The surface that this binder covered on the bacterial ribonuclease VapC had three neighborhoods: an aromatic patch built around a tryptophan and a tyrosine, a cluster of acidic side chains, and a hydrophobic stretch bordered by a histidine and an arginine. The binder was a 72-residue minibinder that laid its first helix across all three, while its second helix reached the aromatic patch. All the structures and changes in binding described here were predicted, and none was measured.

The target sequence was: MIAVDTNLLVYAHRKDSPWHKAAEPLVRSLAEGTAPWAIPWPCLHEFLAVVTHPRIYAPPTPQPAALAQIDAWLASPTQVLLAEGPGYWETLTATLKASKVAGAQVHEARVAALCLHHRVSELWSADRDFSRFSALATRNPLV

The starting binder, our first baseline, was: MNIREVALEILRLERLIIRLVFLADDLTEQLATGTGGDPADQRARLADANARKDRAMARQKRLVRIYYRMKQ

Computed backbone of the complex, before any changes:
Amino acid sequence: MIAVDTNLLVYAHRKDSPWHKAAEPLVRSLAEGTAPWAIPWPCLHEFLAVVTHPRIYAPPTPQPAALAQIDAWLASPTQVLLAEGPGYWETLTATLKASKVAGAQVHEARVAALCLHHRVSELWSADRDFSRFSALATRNPLV
Amino acid sequence: MNIREVALEILRLERLIIRLVFLADDLTEQLATGTGGDPADQRARLADANARKDRAMARQKRLVRIYYRMKQ
């Protein structure tokens, strides 16, 4: 199962991103395909915060349009949301011990641990900070 | 820099810009609620975050133009 990080979702959504033409077909292919594909819940929260922010995007995505975009992804029959559940604490603990991250980097560890807990095969992200989570296979499909 | 290195730097700058915007949000809230310590220090840190954001945005804009020229 392929998981998709925040920044790829943002680029697929924002037509004014230089990455839109690369990211939109990738996400659409996952959503229209037959294989399970995943979004970590924290990445949806981050998506909402980023696309609606007037100092990041001008004009920002209006809230109804941001919610409609998420509704469209969740309508994919093969879409899976990744949440914490039974056994997640053990996975997060192992992830933190192996990566030795601290402070704000714990947020990336949360995403990595969610992916590992749900046995994601690969996380697609433009964010190279995930490379320190060596148990998680990651790929930047934009470069 | 080759086209891959330009692309990676644009992506790094975007992450930095986003972090600086949310830092500025946090400092603005601390000033409004009277939390987080000395207001003069908080105002200086807010001004610095915004200045760094503006510089990163200007550099990113230039690199995006270079990126498109390299793709042509």
């Amino acid at each position: 199962m392929i998981a998709v990080d925040t920044n790829l979702l943002v680029y697929a959504h924002r037509k004014d991103s230089p990455w839109h033409k690369a990211a939109e077909p990738l996400v659409r292919s996952l959503a229209e395909g037959t294989a399970p594909w995943a979004i970590p819940w924290p990445c949806l929260h981050e998506f909402l915060a980023v696309v609606t922010h007037p100092r990041i995007y001008a004009p920002p995505t209006p809230q109804p349009a941001a919610l409609a975009q998420i509704d469209a992804w969740l309508a994919s029959p093969t879409q899976v949301l990744l949440a914490e559940g039974p056994g997640y604490w053990e996975t997060l603990t192992a992830t933190l011990k192996a990566s030795k991250v601290a402070g704000a980097q714990v947020h990336e560890a949360r995403v990595a641990a969610l992916c590992l807990h749900h046995r994601v095969s690969e996380l697609w992200s433009a964010d190279r900070d995930f490379s320190r989570f060596s148990a998680l296979a990651t790929r930047n499909p934009l470069v | 820099m080759n086209i891959r290195e330009v692309a990676l730097e644009i992506l790094r700058l975007e992450r930095l810009i986003i972090r600086l915007v949310f830092l500025a949000d946090d400092l603005t809230e601390q000033l409004a609620t009277g939390t987080g310590g000395d207001p003069a220090d908080q105002r200086a840190r807010l001004a610095d975050a915004n200045a760094r954001k503006d510089r990163a945005m200007a550099r990113q804009k230039r690199l995006v133009r270079i990126y498109y020229r390299m793709k042509q």

Each mutant was compared with the baseline, meaning the best design up to that point. We began with Arg15Glu, on the binder's first helix, where the arginine formed salt bridges with the target's Glu108, Asp127 and Asp129. For this mutant, predicted affinity relative to the baseline stayed about level. The glutamate still rested against Asp127, but it had traded the salt bridges for a close approach of like charges. The contacts did not explain why that cost so little, and the baseline stood.

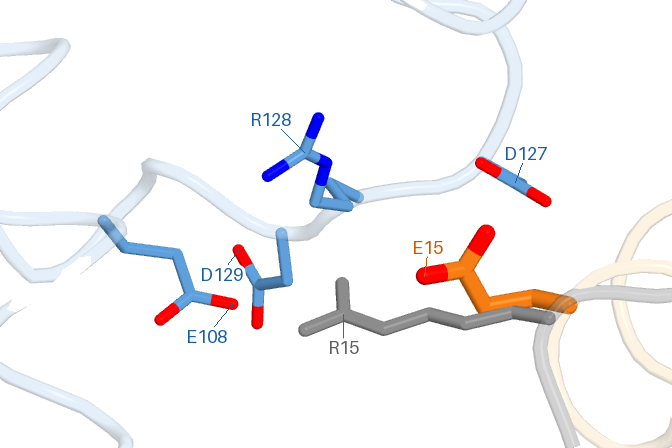
Arg15Glu is shown with the old side chain in gray, the new one in orange, and the target's Glu108, Asp127, Arg128 and Asp129 in blue. In every panel, a dashed line is a polar contact in that particular model; the description keeps to bonds found in a majority of the models.

Farther along the same helix, Phe22Val replaced a ring that lay against the target's Ala49, His53 and Ile56. Set against the baseline, the mutant's computed affinity came out far behind. The binder could no longer be placed on the target with confidence. Valine was probably too short to fill the space that the ring had occupied.

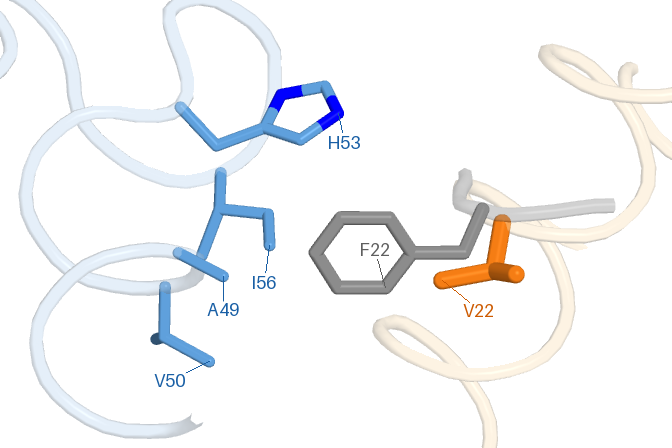
Phe22Val is shown beside the target's Ala49, Val50, His53 and Ile56.

Phe22Tyr added a hydroxyl to that same ring, amid the target's Ala49, His53 and Ile56. With this edit, engagement with the target was predicted to be severely impaired. The tyrosine only grazed Ala49, Val50 and His53, and the binder's Ile18 lost contact with Val50, although its Tyr68 gained a hydrogen bond to the backbone of the target's Pro18. The site seemed to fit phenylalanine closely, with little room for a polar tip.

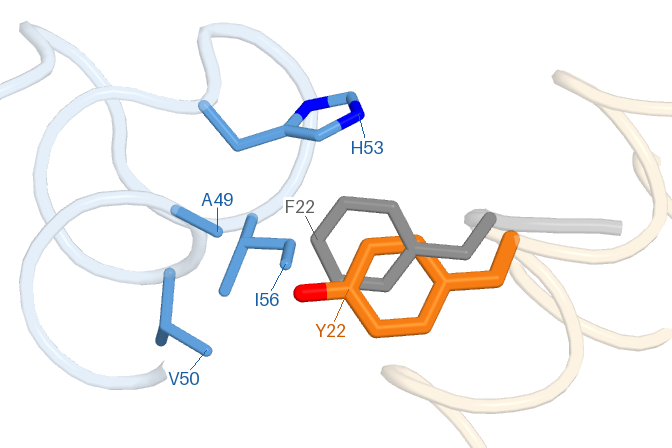
Phe22Tyr appears with the target's Ala49, Val50, His53 and Ile56.

Near the start of the first helix, Leu8Phe enlarged a side chain that touched Val143, the target's terminal residue. Modelled affinity fell relative to the baseline. The phenylalanine still touched Val143, so the contacts offered no clear cause, though a rigid ring may have been harder to accommodate there.

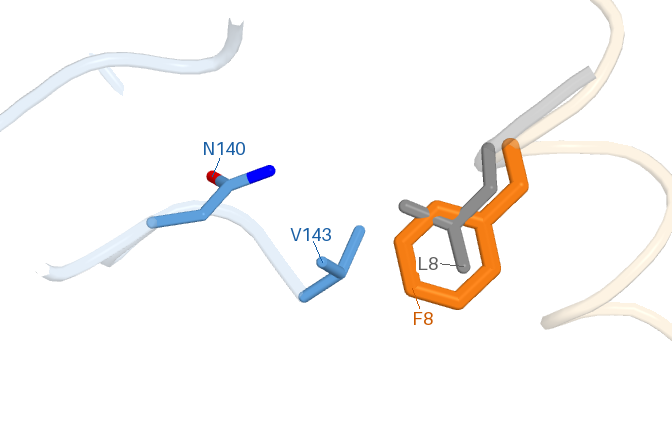
Leu8Phe is drawn next to the target's Asn140 and Val143.

Leu11Glu changed a binder leucine that nestled among the target's Tyr11, Trp19 and Ala126. This mutant came out behind the baseline in predicted affinity. The glutamate kept Ala126 and hydrogen-bonded to Tyr11, but let go of Trp19. Nearby, the binder's Glu14 lost its own bond to Tyr11, and its Leu8 left the target's Val143. At the target's Pro18, the binder's Ile10 made a new contact, and its Tyr68 exchanged packing for a backbone hydrogen bond. A charged group was probably a poor substitute for leucine against aromatic rings.

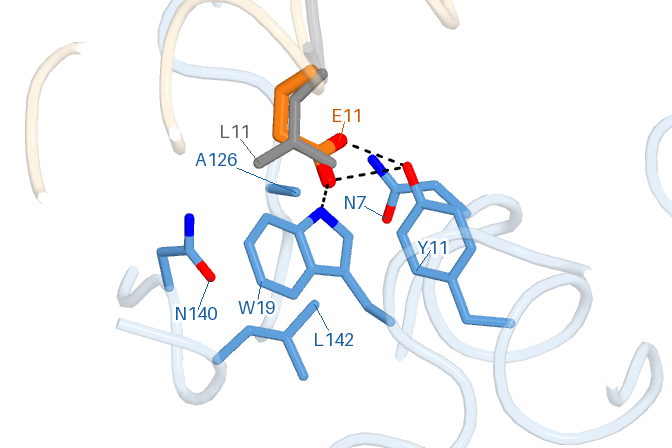
Leu11Glu is shown among target residues including Tyr11, Trp19 and Ala126.

Arg15His took us back to the binder arginine that paired with the target's Glu108, Asp127 and Asp129. With histidine there, engagement was expected to be impaired. The ring leaned on the target's Asp127 and Arg128 and made no salt bridges. Since glutamate had given those up without a clear penalty, the shape of the ring may have mattered more than the lost charge.

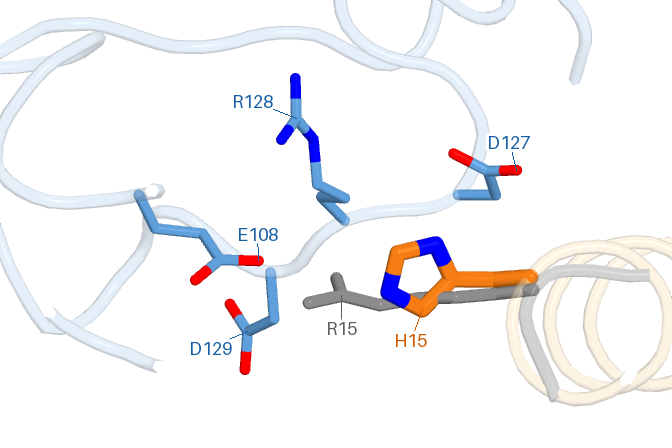
Arg15His appears beside the target's Glu108, Asp127, Arg128 and Asp129.

Val21Glu altered a first-helix valine tucked against the target's His53, Arg55 and Ile56. Predicted affinity fell far below that of the baseline. No reliable bound arrangement emerged, so there were no new contacts to inspect. One might have imagined glutamate pairing with Arg55, but the cost of burying a charge against this loop probably outweighed any such attraction.

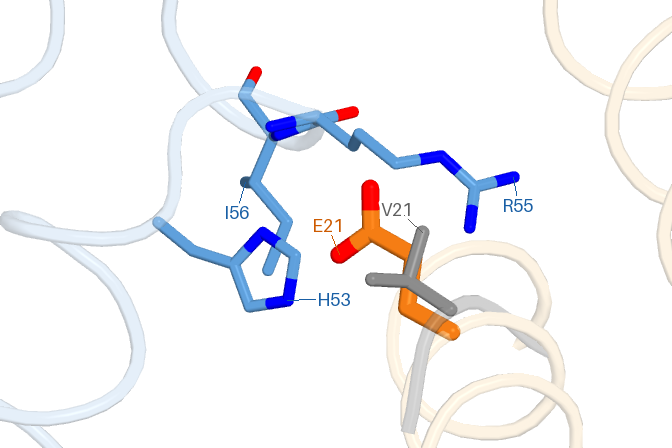
Val21Glu is laid onto the earlier design's pose, beside the target's His53, Arg55 and Ile56.

On the second helix, Tyr67Gly removed a side chain that rested on the target's Trp19. The mutant's computed affinity trailed the baseline by a wide margin. Here too, the binder's position on the target became uncertain. Glycine offered the tryptophan no side chain to lean on, and its flexibility may also have loosened the helix.

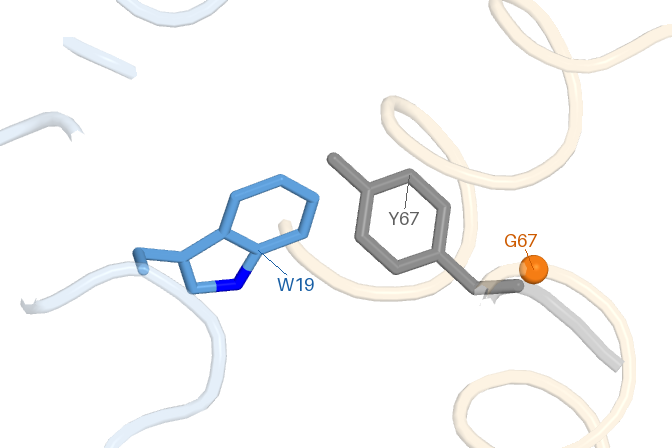
Tyr67Gly is shown with the target's Trp19.

Arg15Lys exchanged one basic residue for another where the binder formed salt bridges with the target's Glu108, Asp127 and Asp129. With this edit, engagement was predicted to be enhanced, and the mutant became the baseline. Lysine kept the same salt bridges and the packing against Asp127. Its compact charged tip may have fitted the acidic cluster more comfortably than arginine's broad one. Charge alone could not account for the series, given how glutamate had fared.

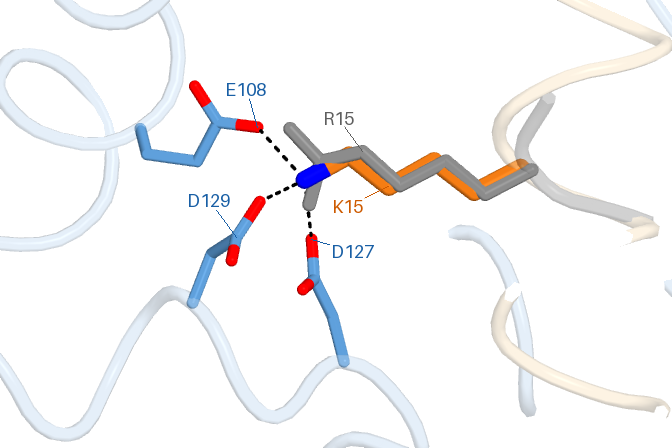
Arg15Lys is drawn with the target's Glu108, Asp127 and Asp129.

With Lys15 carried forward, Glu14Phe changed its neighbor, which hydrogen-bonded to the target's Tyr11 and Tyr57 and also lay against Tyr11. Modelled affinity dropped steeply relative to the new baseline. The ring touched the target's Asn7, Val10, Tyr11 and Tyr57, but the hydrogen bonds were gone. The binder's Arg4, Ile18 and Tyr67 lost their respective contacts with the target's Val143, Ile56 and Trp19, while its Tyr68 gained a bond to the target backbone at Pro18. The bulky ring had probably made room for itself at the expense of the wider interface.

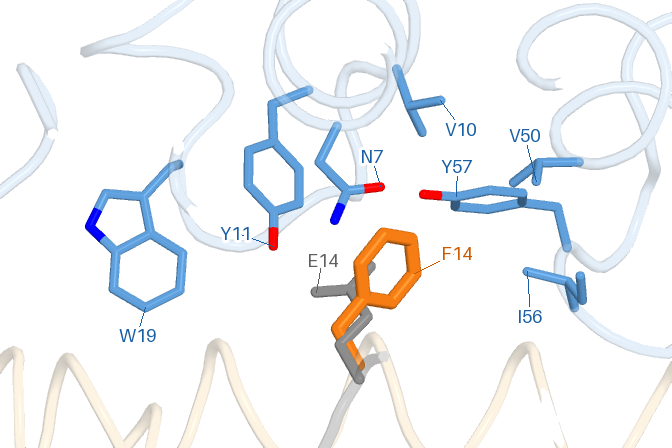
Glu14Phe appears among target residues including Asn7, Val10, Tyr11 and Tyr57.

Val64Ile lengthened a second-helix side chain that just brushed the target's Pro18. In predicted affinity, the mutant came out about even with the baseline, and it was not kept. Isoleucine made the same glancing contact, and a salt bridge between the binder's Asp25 and the target's Arg55 was lost. The extra carbon apparently found little to do.

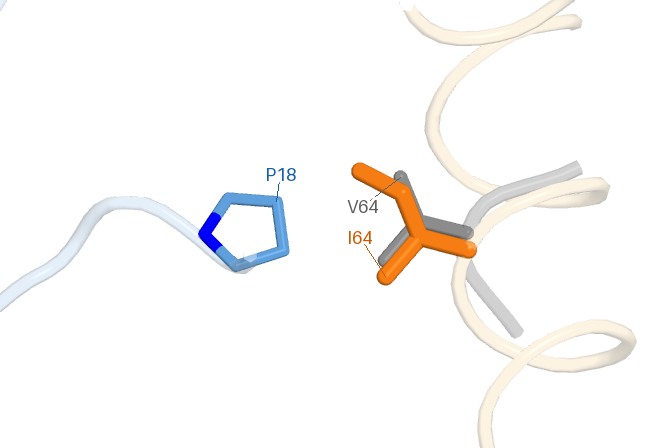
Val64Ile is shown near the target's Pro18.

One turn along, Tyr68Phe took the hydroxyl off a binder ring that sat on the target's Pro18. Engagement was expected to be roughly preserved, and the baseline again stood. Phenylalanine sat on the proline too, which suggested that the ring was the useful part. Elsewhere, the binder's Leu8 picked up the target's Arg128, and the binder's Glu14 lost its hydrogen bond to the target's Tyr57.

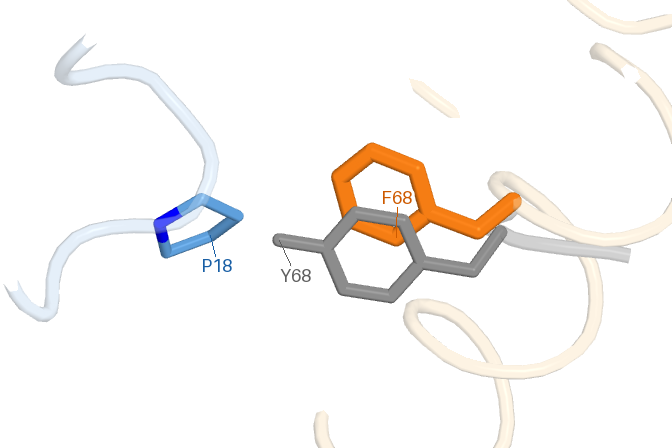
Tyr68Phe is drawn beside the target's Pro18.

Tyr67Gly then came up in the Lys15 background, again removing the ring that met the target's Trp19. Computed affinity fell sharply against the baseline. Glycine made no lasting contact with the target, and the neighboring Tyr68 came off the target's Pro18, although the binder's Leu8 gained a contact with the target's Arg128. Tyr67 therefore seemed to help seat this end of the second helix.

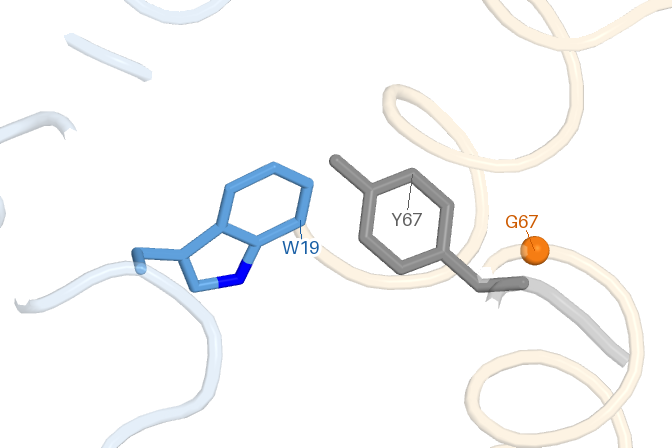
Tyr67Gly appears next to the target's Trp19.

Glu14Asp shortened the binder's acidic side chain that lay against the target's Tyr11 and hydrogen-bonded to both it and Tyr57. This mutant's predicted affinity came out ahead, and it became the baseline. Aspartate retained only the hydrogen bond to Tyr11, so added contacts did not explain the gain. Taken with the phenylalanine result, this hinted at a tight space best suited to a small polar group.

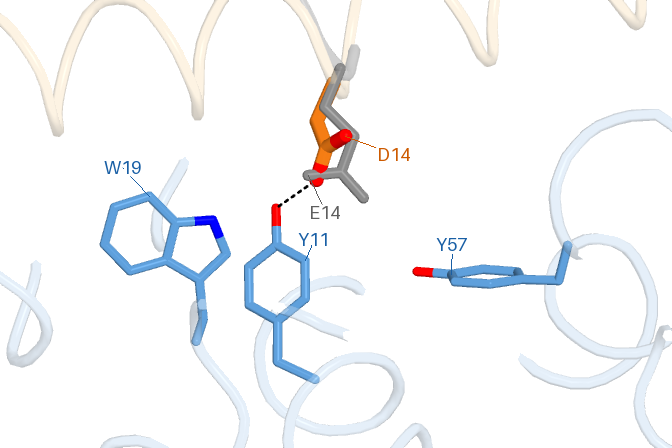
Glu14Asp is shown with the target's Tyr11, Trp19 and Tyr57.

On a binder now carrying Asp14 and Lys15, Lys53Tyr replaced a second-helix lysine that had no consistent contact with the target. With the tyrosine, engagement was predicted to be enhanced, and this edit also joined the baseline. The new side chain lay against the target's Arg55 and hydrogen-bonded to its backbone. It probably helped by extending the interface, since tyrosine offered both a flat face for packing and a hydroxyl for bonding.

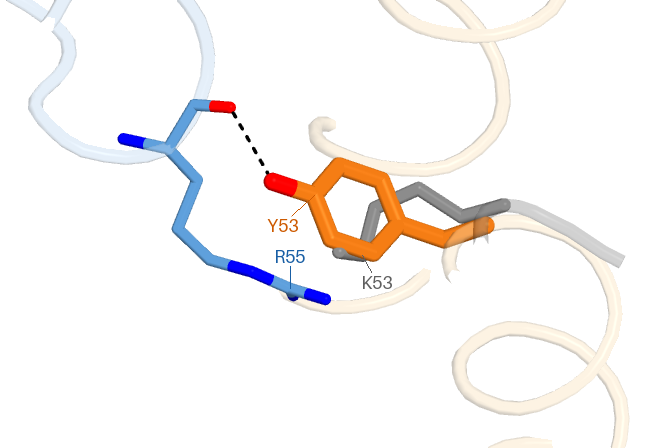
Lys53Tyr is drawn with the target's Arg55.

Back on the first helix, Asp25His changed an aspartate that hydrogen-bonded to the target's His53. Modelled affinity fell relative to the baseline, so the aspartate stayed. The histidine found no stable partner on the target, and the missing hydrogen bond was the likely cost.

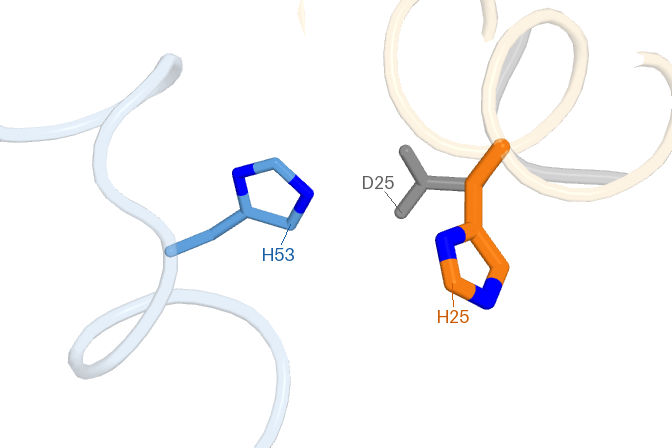
Asp25His appears beside the target's His53.

The best design overall thus carried Glu14Asp, Arg15Lys and Lys53Tyr. Its predicted binding was far better than that of the starting binder, and its interface was modelled with confidence.

Its sequence was: MNIREVALEILRLDKLIIRLVFLADDLTEQLATGTGGDPADQRARLADANARYDRAMARQKRLVRIYYRMKQ

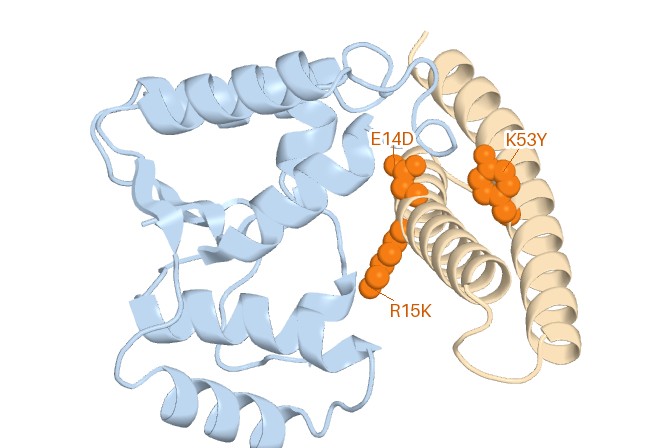
The whole final complex is shown with the target in pale blue, the binder in pale orange, and the side chains that differ from the start as orange spheres.

So what did this target want from a binder? The predictions favored a closely fitted hydrophobic face on the first helix. The binder's Leu11 met the target's Tyr11 and Trp19, while its Ile18, Val21 and Phe22 covered the stretch around the target's Val50, His53 and Ile56. From the second helix, they favored aromatic side chains: Tyr67 on the target's Trp19, either tyrosine or phenylalanine at position 68 on its Pro18, and Tyr53 on its Arg55.

Among the binder's polar positions, the predictions favored a short aspartate at 14 for the target's Tyr11, lysine at 15 for the acidic cluster, and aspartate at 25 for the target's His53. They argued against acidic side chains at binder positions 11 and 21, phenylalanine at 8 and 14, histidine at 15 and 25, shrinking Phe22 or adding a hydroxyl to it, and stripping Tyr67 down to glycine.